# Mutations in a minibinder against a DUF4303 domain-containing protein

The surface that the binder covered on its target, a DUF4303 domain-containing protein, comprised the exposed edge of a β-sheet, the helices flanking it and a long loop rich in small and acidic residues. The 80-residue minibinder paired its first strand with the sheet edge and laid its first helix alongside.

Target sequence: MAESPSSPAESSWRTSVPESTATDLENLLGTGMGAAQEQLERNGGFLPFALVVENDGEVRLVAVSPADAASGSDDEFDADEMISDLTELLRQNREDFRAAAIVCDITLVEEGSDAIHVATEHRDGAVFAAVLPYAANTATREWDFGELAADTNEPAIWVD

Starting binder sequence: SKEAEEFARFLRRLSKYLLNAIEYFLNVNRLAGGKKVFFEFVVNKEDYDKFGDKLKEVIRKRQEEIGNENVIVSLTPYDR

Computed backbone of the complex, before any changes:
């Protein structure tokens, strides 16, 4: 759910794609941002996950187990490997859904803050990514979320 | 037994994801107006072959404890 008016870039992309495409990607963006926000509020963090819009319009969340179940370290997971696994899984099954998103935690180095990153892709070729900066509010023990901003991305799923 | 110890270790590693994910989806579903939400948990093929039945039972019991029929969880093997 957006906390502020859409950025100019976000609004511009909506008018350049079919209405059904915009609806699918908006649903993925909202659900992905909301899911990450809830995990931050509940657990203090989140690991990468994916969302898909199935061909009938139902939303499905996909999570992968860590590849190295034998490592013995509960504190360390390879997020890049999880994103790679999710991407390949989505590529292998892309005929079963019409749109997808990958949600992950990133660091905005210049701003010095963390952010939720949601990259969305539609089988018709449309792509859109957004970031939502966040920080812990030590006074209230809640999370402060900044202003949603567009980011660039390239297709990763419906490409050959 | 050795198998029981292996499953307990496997389950402990997954509990961050599995239990939190089920509880998380209950919250998202509530916020989204009660729509059904499908959660697919992907486990590598070897672990699925060893522990899939036991893991499905853990998921089933947790869903019963939570009591939200709008969250549907499935377990899927994945070859890496």
């Amino acid at each position: 759910m957006a906390e502020s008016p859409s950025s100019p870039a976000e609004s511009s992309w909506r008018t350049s794609v079919p209405e059904s495409t915009a609806t699918d990607l908006e649903n993925l963006l909202g659900t992905g941002m909301g899911a990450a926000q809830e995990q931050l509020e509940r657990n203090g963090g989140f690991l990468p996950f994916a969302l898909v819009v199935e061909n009938d319009g139902e939303v499905r969340l996909v999570a992968v187990s860590p590849a190295d179940a034998a490592s013995g370290s509960d504190d360390e997971f390879d997020a890049d490997e999880m994103i790679s696994d999710l991407t390949e899984l989505l590529r292998q099954n892309r005929e079963d859904f019409r749109a997808a998103a990958i949600v992950c935690d990133i660091t905005l180095v210049e701003e010095g803050s963390d952010a939720i990153h949601v990259a969305t892709e539609h089988r018709d070729g449309a792509v859109f990514a957004a970031v939502l900066p966040y920080a812990a509010n030590t006074a209230t023990r809640e999370w402060d979320f900044g202003e949603l901003a567009a980011d660039t991305n390239e297709p990763a799923i419906w490409v050959d | 037994s050795k198998e029981a110890e292996e499953f307990a270790r496997f389950l402990r590693r997954l509990s961050k994801y599995l239990l939190n994910a089920i509880e998380y989806f209950l919250n998202v579903n509530r916020l989204a107006g009660g729509k059904k939400v499908f959660f697919e948990f992907v486990v590598n093929k070897e672990d699925y072959d060893k522990f899939g039945d036991k893991l499905k039972e853990v998921i089933r019991k947790r869903q019963e404890e939570i009591g939200n029929e709008n969250v549907i969880v499935s377990l899927t093997p994945y070859d890496r």

All structures and outcomes were computed rather than measured, with each mutation judged from its modelled interface. Every trial was compared with the template, the best design up to that point, and only improvements were carried forward.

## Trial 1: Y24L

The Y24L variant was predicted to bind better than the starting design and became the template. Binder Tyr24 had rested against target Ala35 and Gln39. Leucine kept those contacts and also reached target Phe49 and Leu61, suggesting that it fitted this hydrophobic recess between helix and sheet better. Binder Tyr17 also gained contacts with target Val64 and Ser65.

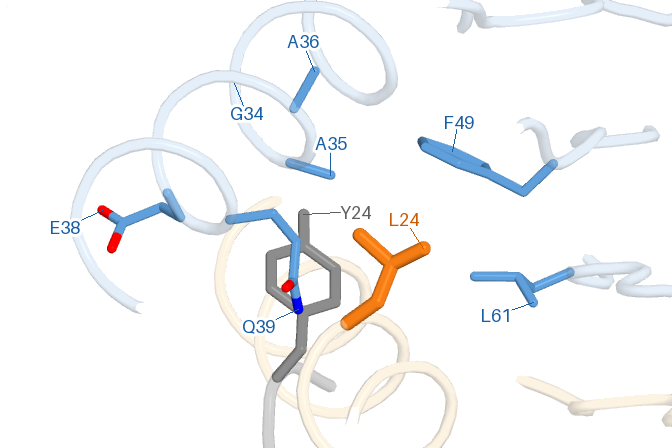
Y24L, with the old side chain gray, the new one orange and target residues, including Ala35, Phe49 and Leu61, blue. Throughout, dashed lines are the polar contacts of just the one model drawn; a bond that most other predictions lack is treated as absent in the text.

## Trial 2: R12K+V43Y

R12K+V43Y sent predicted binding far below the template's. Binder Arg12 had only grazed target Asp74, and Val43 target Ser65. The variant could not be placed reliably, and these faint contacts did not explain the loss or identify the mutation responsible.

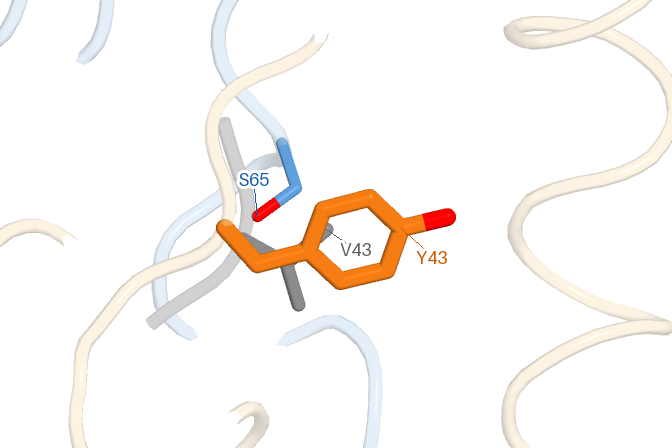
V43Y beside target Ser65.

## Trial 3: N44V

N44V registered as probably neutral for predicted affinity. Binder Asn44 had hydrogen-bonded to the backbone of target Ala67, whereas valine merely brushed target Ser65 and Ala67. That bond therefore appeared to contribute little.

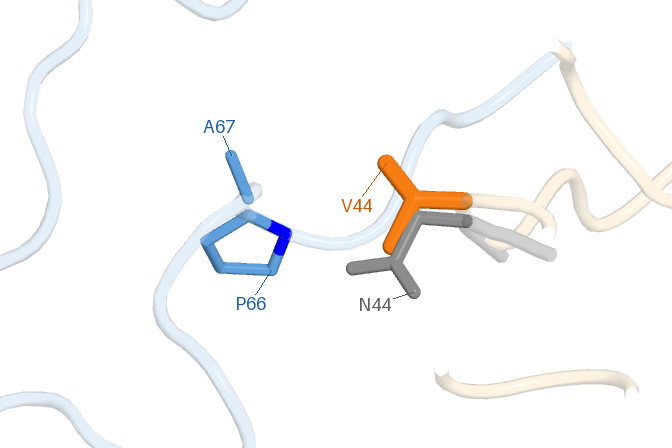
N44V beside target Pro66 and Ala67.

## Trial 4: R30Q

In silico, R30Q lowered affinity. Binder Arg30 had lain near the like-charged target Arg42, and glutamine made no lasting contact. Removing a repulsion would ordinarily help, so the local contacts did not explain the result, although distant bonds to target Gly72 and Glu81 also disappeared.

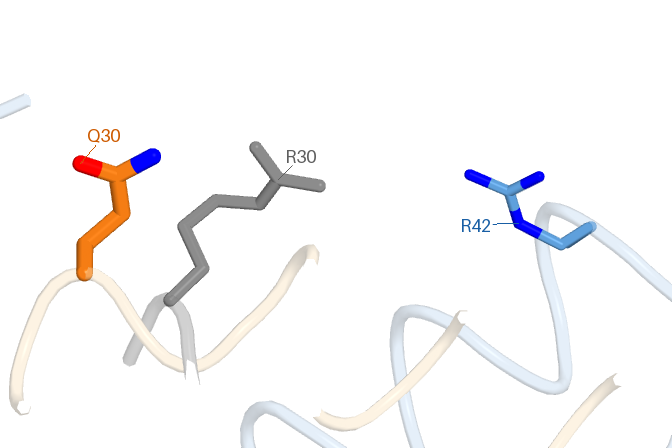
R30Q near target Arg42.

## Trial 5: F10V

Binding computed for F10V showed a loss relative to the template. Phe10, in the binder's first helix, had leaned on Ala70 in the target loop, and the variant had no dependable binding mode. A β-branched side chain may have sat awkwardly in this part of the helix.

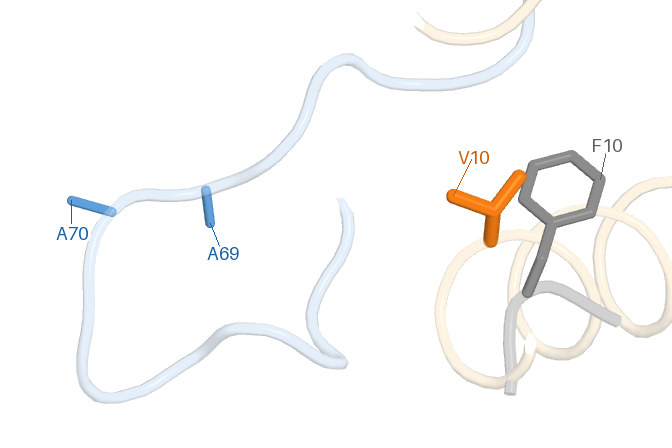
F10V beside target Ala69 and Ala70.

## Trial 6: R13K+Y17E

With R13K+Y17E on the binder, predicted binding went down. Lys13 touched target Ala69 and Phe77 but lacked arginine's hydrogen bond to the target Gly72 backbone. Glu17 stayed against target Leu47, Pro66 and Phe77 while losing tyrosine's contacts with Val64, Ser65 and Met82. A charge among such nonpolar neighbors was plausibly costly, though the two mutations were not separated.

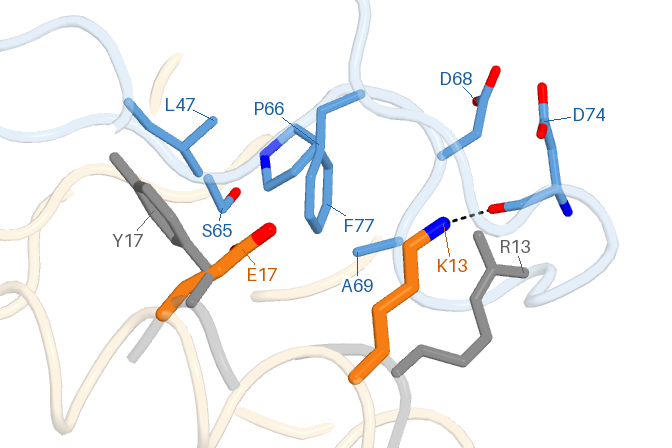
R13K+Y17E among target residues including Leu47, Pro66, Ala69 and Phe77.

## Trial 7: E23R+R80G

E23R+R80G was flagged for a possible large loss of predicted affinity. Binder Glu23 had lightly touched target Gln39 and Asn43, while Arg80 had formed salt bridges with target Glu81 and Asp85. No reliable complex emerged. Losing those bridges, adding positive charge near target Arg42, or both could have been responsible.

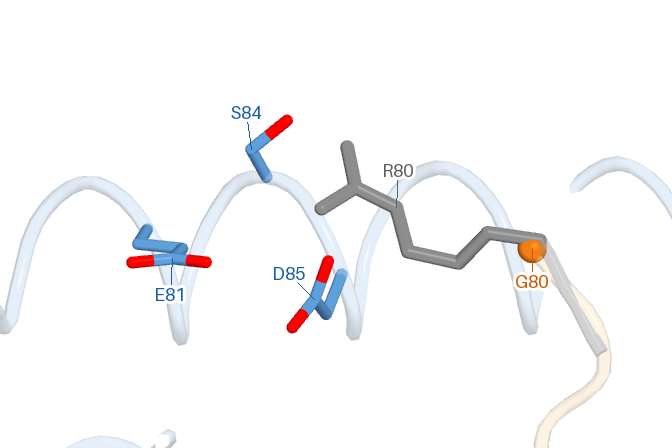
R80G beside target Glu81, Ser84 and Asp85.

## Trial 8: L24W

By computation, L24W was expected to lower affinity. Binder Trp24 lay against target Gly34, Ala35 and Glu38, giving up leucine's contacts with Gln39, Phe49 and Leu61. The binder shifted and lost hydrogen bonds to target Val64 and Gly72. Like tyrosine, tryptophan seemed too bulky for the recess.

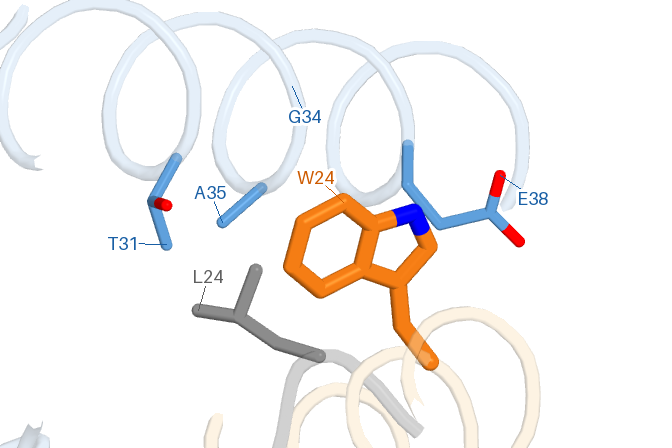
L24W near target Thr31, Gly34, Ala35 and Glu38, with the old binder laid onto the new pose.

## Trial 9: R13Q+N20L

Modelled binding of R13Q+N20L was on a par with the template. Binder Gln13 still touched target Gly72 but lost arginine's hydrogen bond there. At binder position 20, a hydrogen bond with target Gln39 gave way to packing against Asn43 and Leu47. The changes may have cancelled, or each may have mattered little.

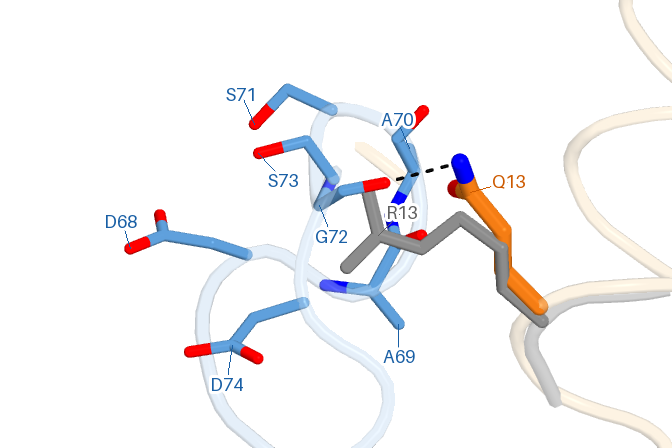
R13Q beside the target loop from Asp68 to Asp74.

## Trial 10: F10G

F10G raised predicted binding greatly and was carried forward. Binder Gly10 scarcely reached target Ala70, where phenylalanine had packed, but Leu14 took up that contact. Binder Arg13 gained a salt bridge with target Asp74, and Tyr17 exchanged target Val64 and Ser65 for Ala69. Glycine usually destabilizes helices, yet removing the side chain entirely may have let the target loop settle against this one in a way that neither phenylalanine nor valine allowed.

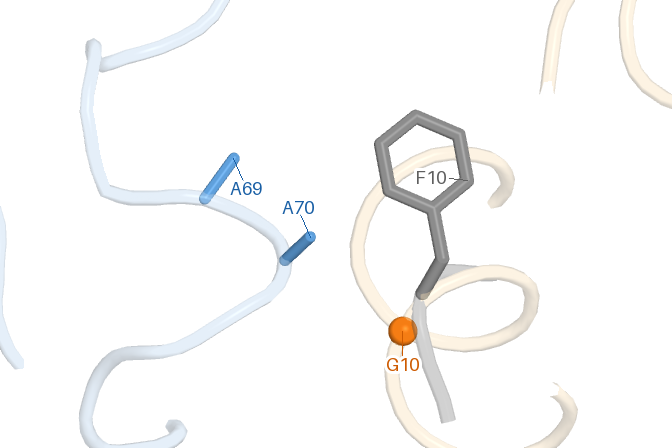
F10G beside target Ala69 and Ala70.

## Trial 11: N27I+F39L

The prediction for N27I+F39L signalled a possible affinity gain, and both mutations entered the template. Binder Ile27 gave up asparagine's hydrogen bond to target Gln39, kept its contact with Glu38 and added Ala35 and Arg42. Binder Leu39 retained target Leu61 but lost phenylalanine's contact with Ala63. Isoleucine plausibly suited the alanine and the aliphatic stems of the charged residues, although neither mutation was tested alone.

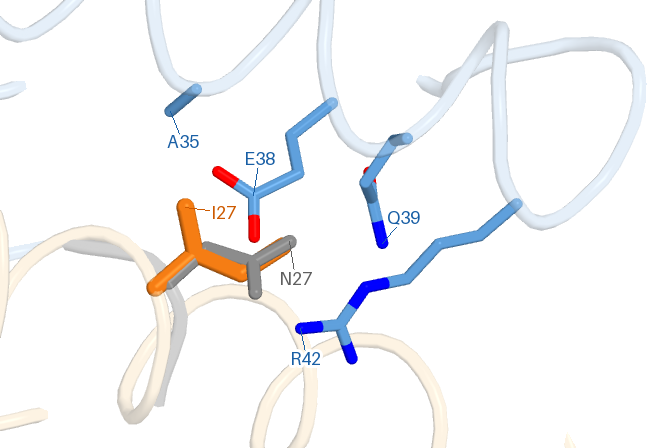
N27I beside target Ala35, Glu38, Gln39 and Arg42.

## Trial 12: Y78F

In silico, Y78F left affinity essentially unchanged. Both rings, on the binder's second strand, lay against target Asp85 and Leu89, and phenylalanine also touched Glu88. The hydroxyl group appeared dispensable.

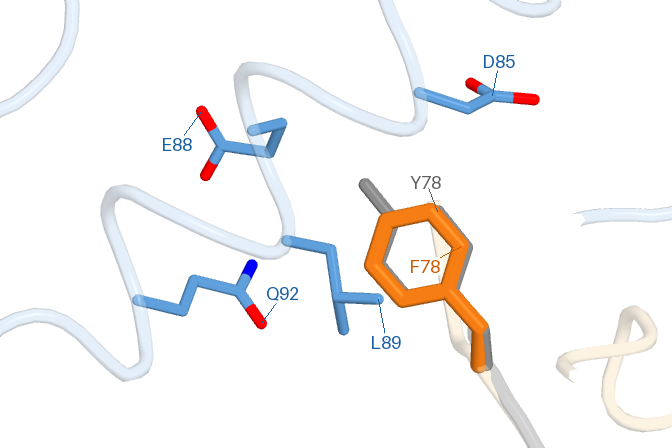
Y78F beside target Asp85, Glu88, Leu89 and Gln92.

## Trial 13: L39F+F41V

The L39F+F41V variant fell short of the template in computed binding. Binder position 39 contacted target Leu61 with either side chain, but Val41 hardly reached target Ala63, whereas Phe41 had covered Ala63 and Ser65. The loop contacts gained with F10G also vanished. Lost aromatic packing was a plausible cause, though the return of Phe39 may have contributed.

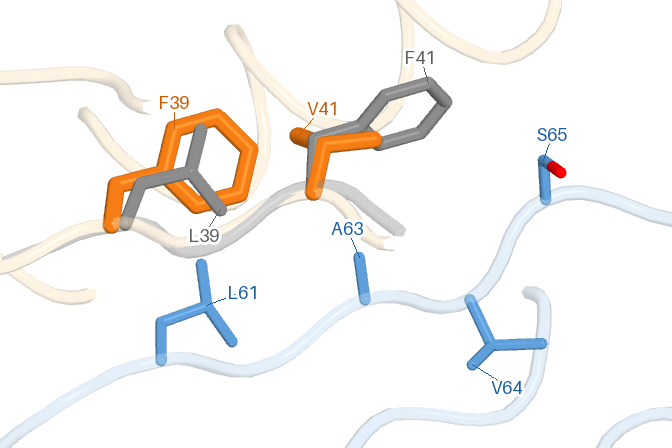
L39F+F41V along target Leu61, Ala63, Val64 and Ser65.

## Trial 14: L14E+K36Y

With L14E+K36Y, predicted binding dropped steeply. Binder Leu14 had covered target Ala69 and Ala70, while Lys36 had lain against target Glu58 and paired its backbone with Val59. The variant's placement was uncertain. Glutamate probably suited the alanines poorly, and tyrosine removed a positive charge beside an acidic residue, so either could have mattered.

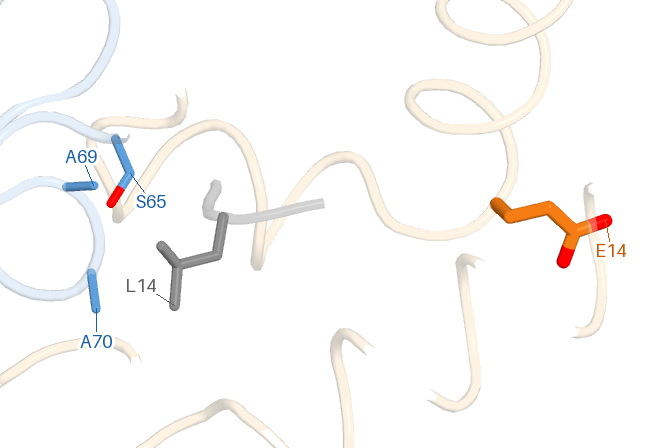
L14E near target Ser65, Ala69 and Ala70, with the variant laid onto the template's pose.

## Trial 15: R12T

R12T was marked as unlikely to alter predicted affinity. Binder Arg12 had formed a salt bridge with target Asp74, and threonine found no steady partner. The bridge seemed expendable, perhaps because binder Arg13 engaged the same aspartate.

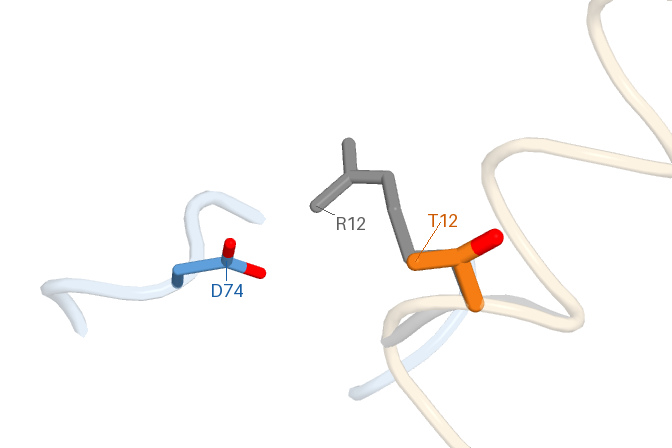
R12T near target Asp74.

## Trial 16: K35L+E40V

K35L+E40V was computed to lower affinity sharply, and no trustworthy complex was obtained. Binder Lys35 had only skimmed target Asn27, Gly57 and Val59. Binder Glu40, however, had formed a salt bridge with target Arg60 and backbone hydrogen bonds with Leu61 and Ala63. Because valine can still pair in a sheet, the lost charge was a reasonable suspect, but K35L could not be excluded.

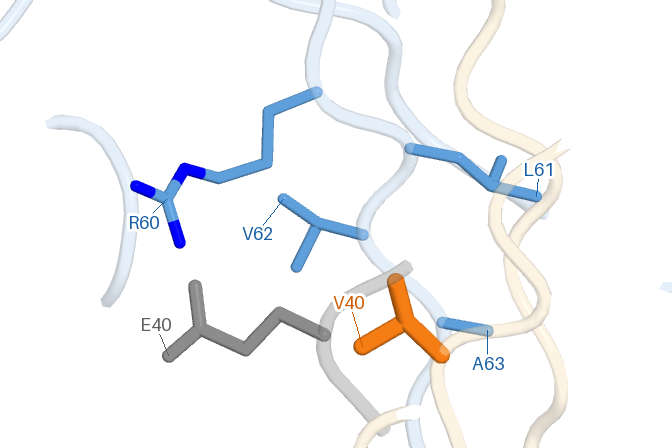
E40V near target Arg60 to Ala63, with the variant laid onto the template's pose.

## Trial 17: K36R

Predicted binding of K36R matched that of the template. At this binder loop position, arginine preserved both the packing against target Glu58 and the backbone hydrogen bond with Val59, consistent with an exchange between long, positive side chains.

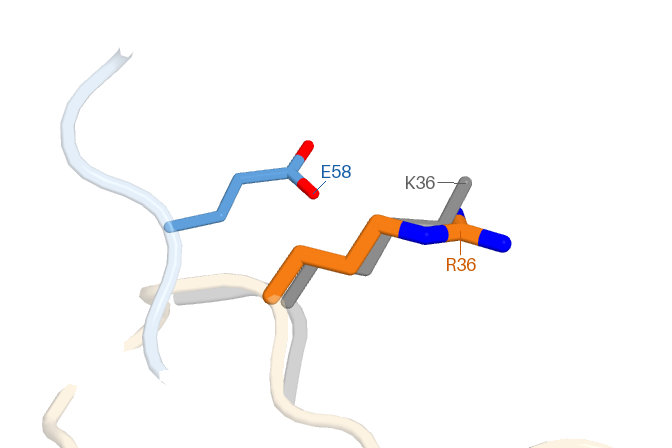
K36R beside target Glu58.

## The final design: F10G+Y24L+N27I+F39L

The best design overall came from trial 11 and carried F10G+Y24L+N27I+F39L. It was predicted to bind far better than the starting design, and its interface was modelled with confidence.

Final binder sequence: SKEAEEFARGLRRLSKYLLNAIELFLIVNRLAGGKKVFLEFVVNKEDYDKFGDKLKEVIRKRQEEIGNENVIVSLTPYDR

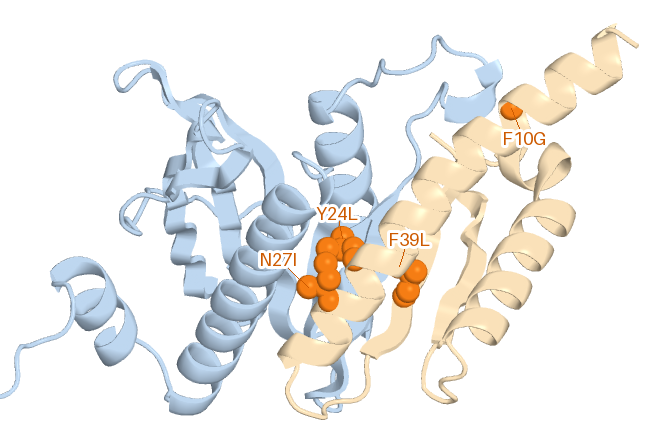
The final complex, with the target pale blue, the binder pale orange and side chains that differ from the start as orange spheres.

## What the predictions favored

The predictions favored a binder strand whose backbone, at positions 36, 38, 40 and 42, paired with the target edge from Val59 to Ser65. Binder Leu39, Phe41 and Val42 supplied nonpolar packing, and binder Glu40 and Arg80 complemented target Arg60 and Asp85, though none was tested alone. Lysine or arginine served at binder position 36, and tyrosine or phenylalanine at 78.

On the binder helix, the clearest preferences were glycine at 10, facing the target loop, and leucine at 24, reaching target Phe49 and Leu61. The best design also set binder Leu14 and Tyr17 against the loop's nonpolar residues, Arg13 against its backbone and Asp74, and Ile27 against the target helix. The polar contacts of binder Arg12 and Asn44 appeared optional.

The predictions disfavored valine or phenylalanine at binder position 10, large aromatics at 24 and glutamine in place of Arg30. Paired mutations argued, less directly, against acidic residues at 14 or 17, a small side chain at 41 and the loss of charge at 40 or 80.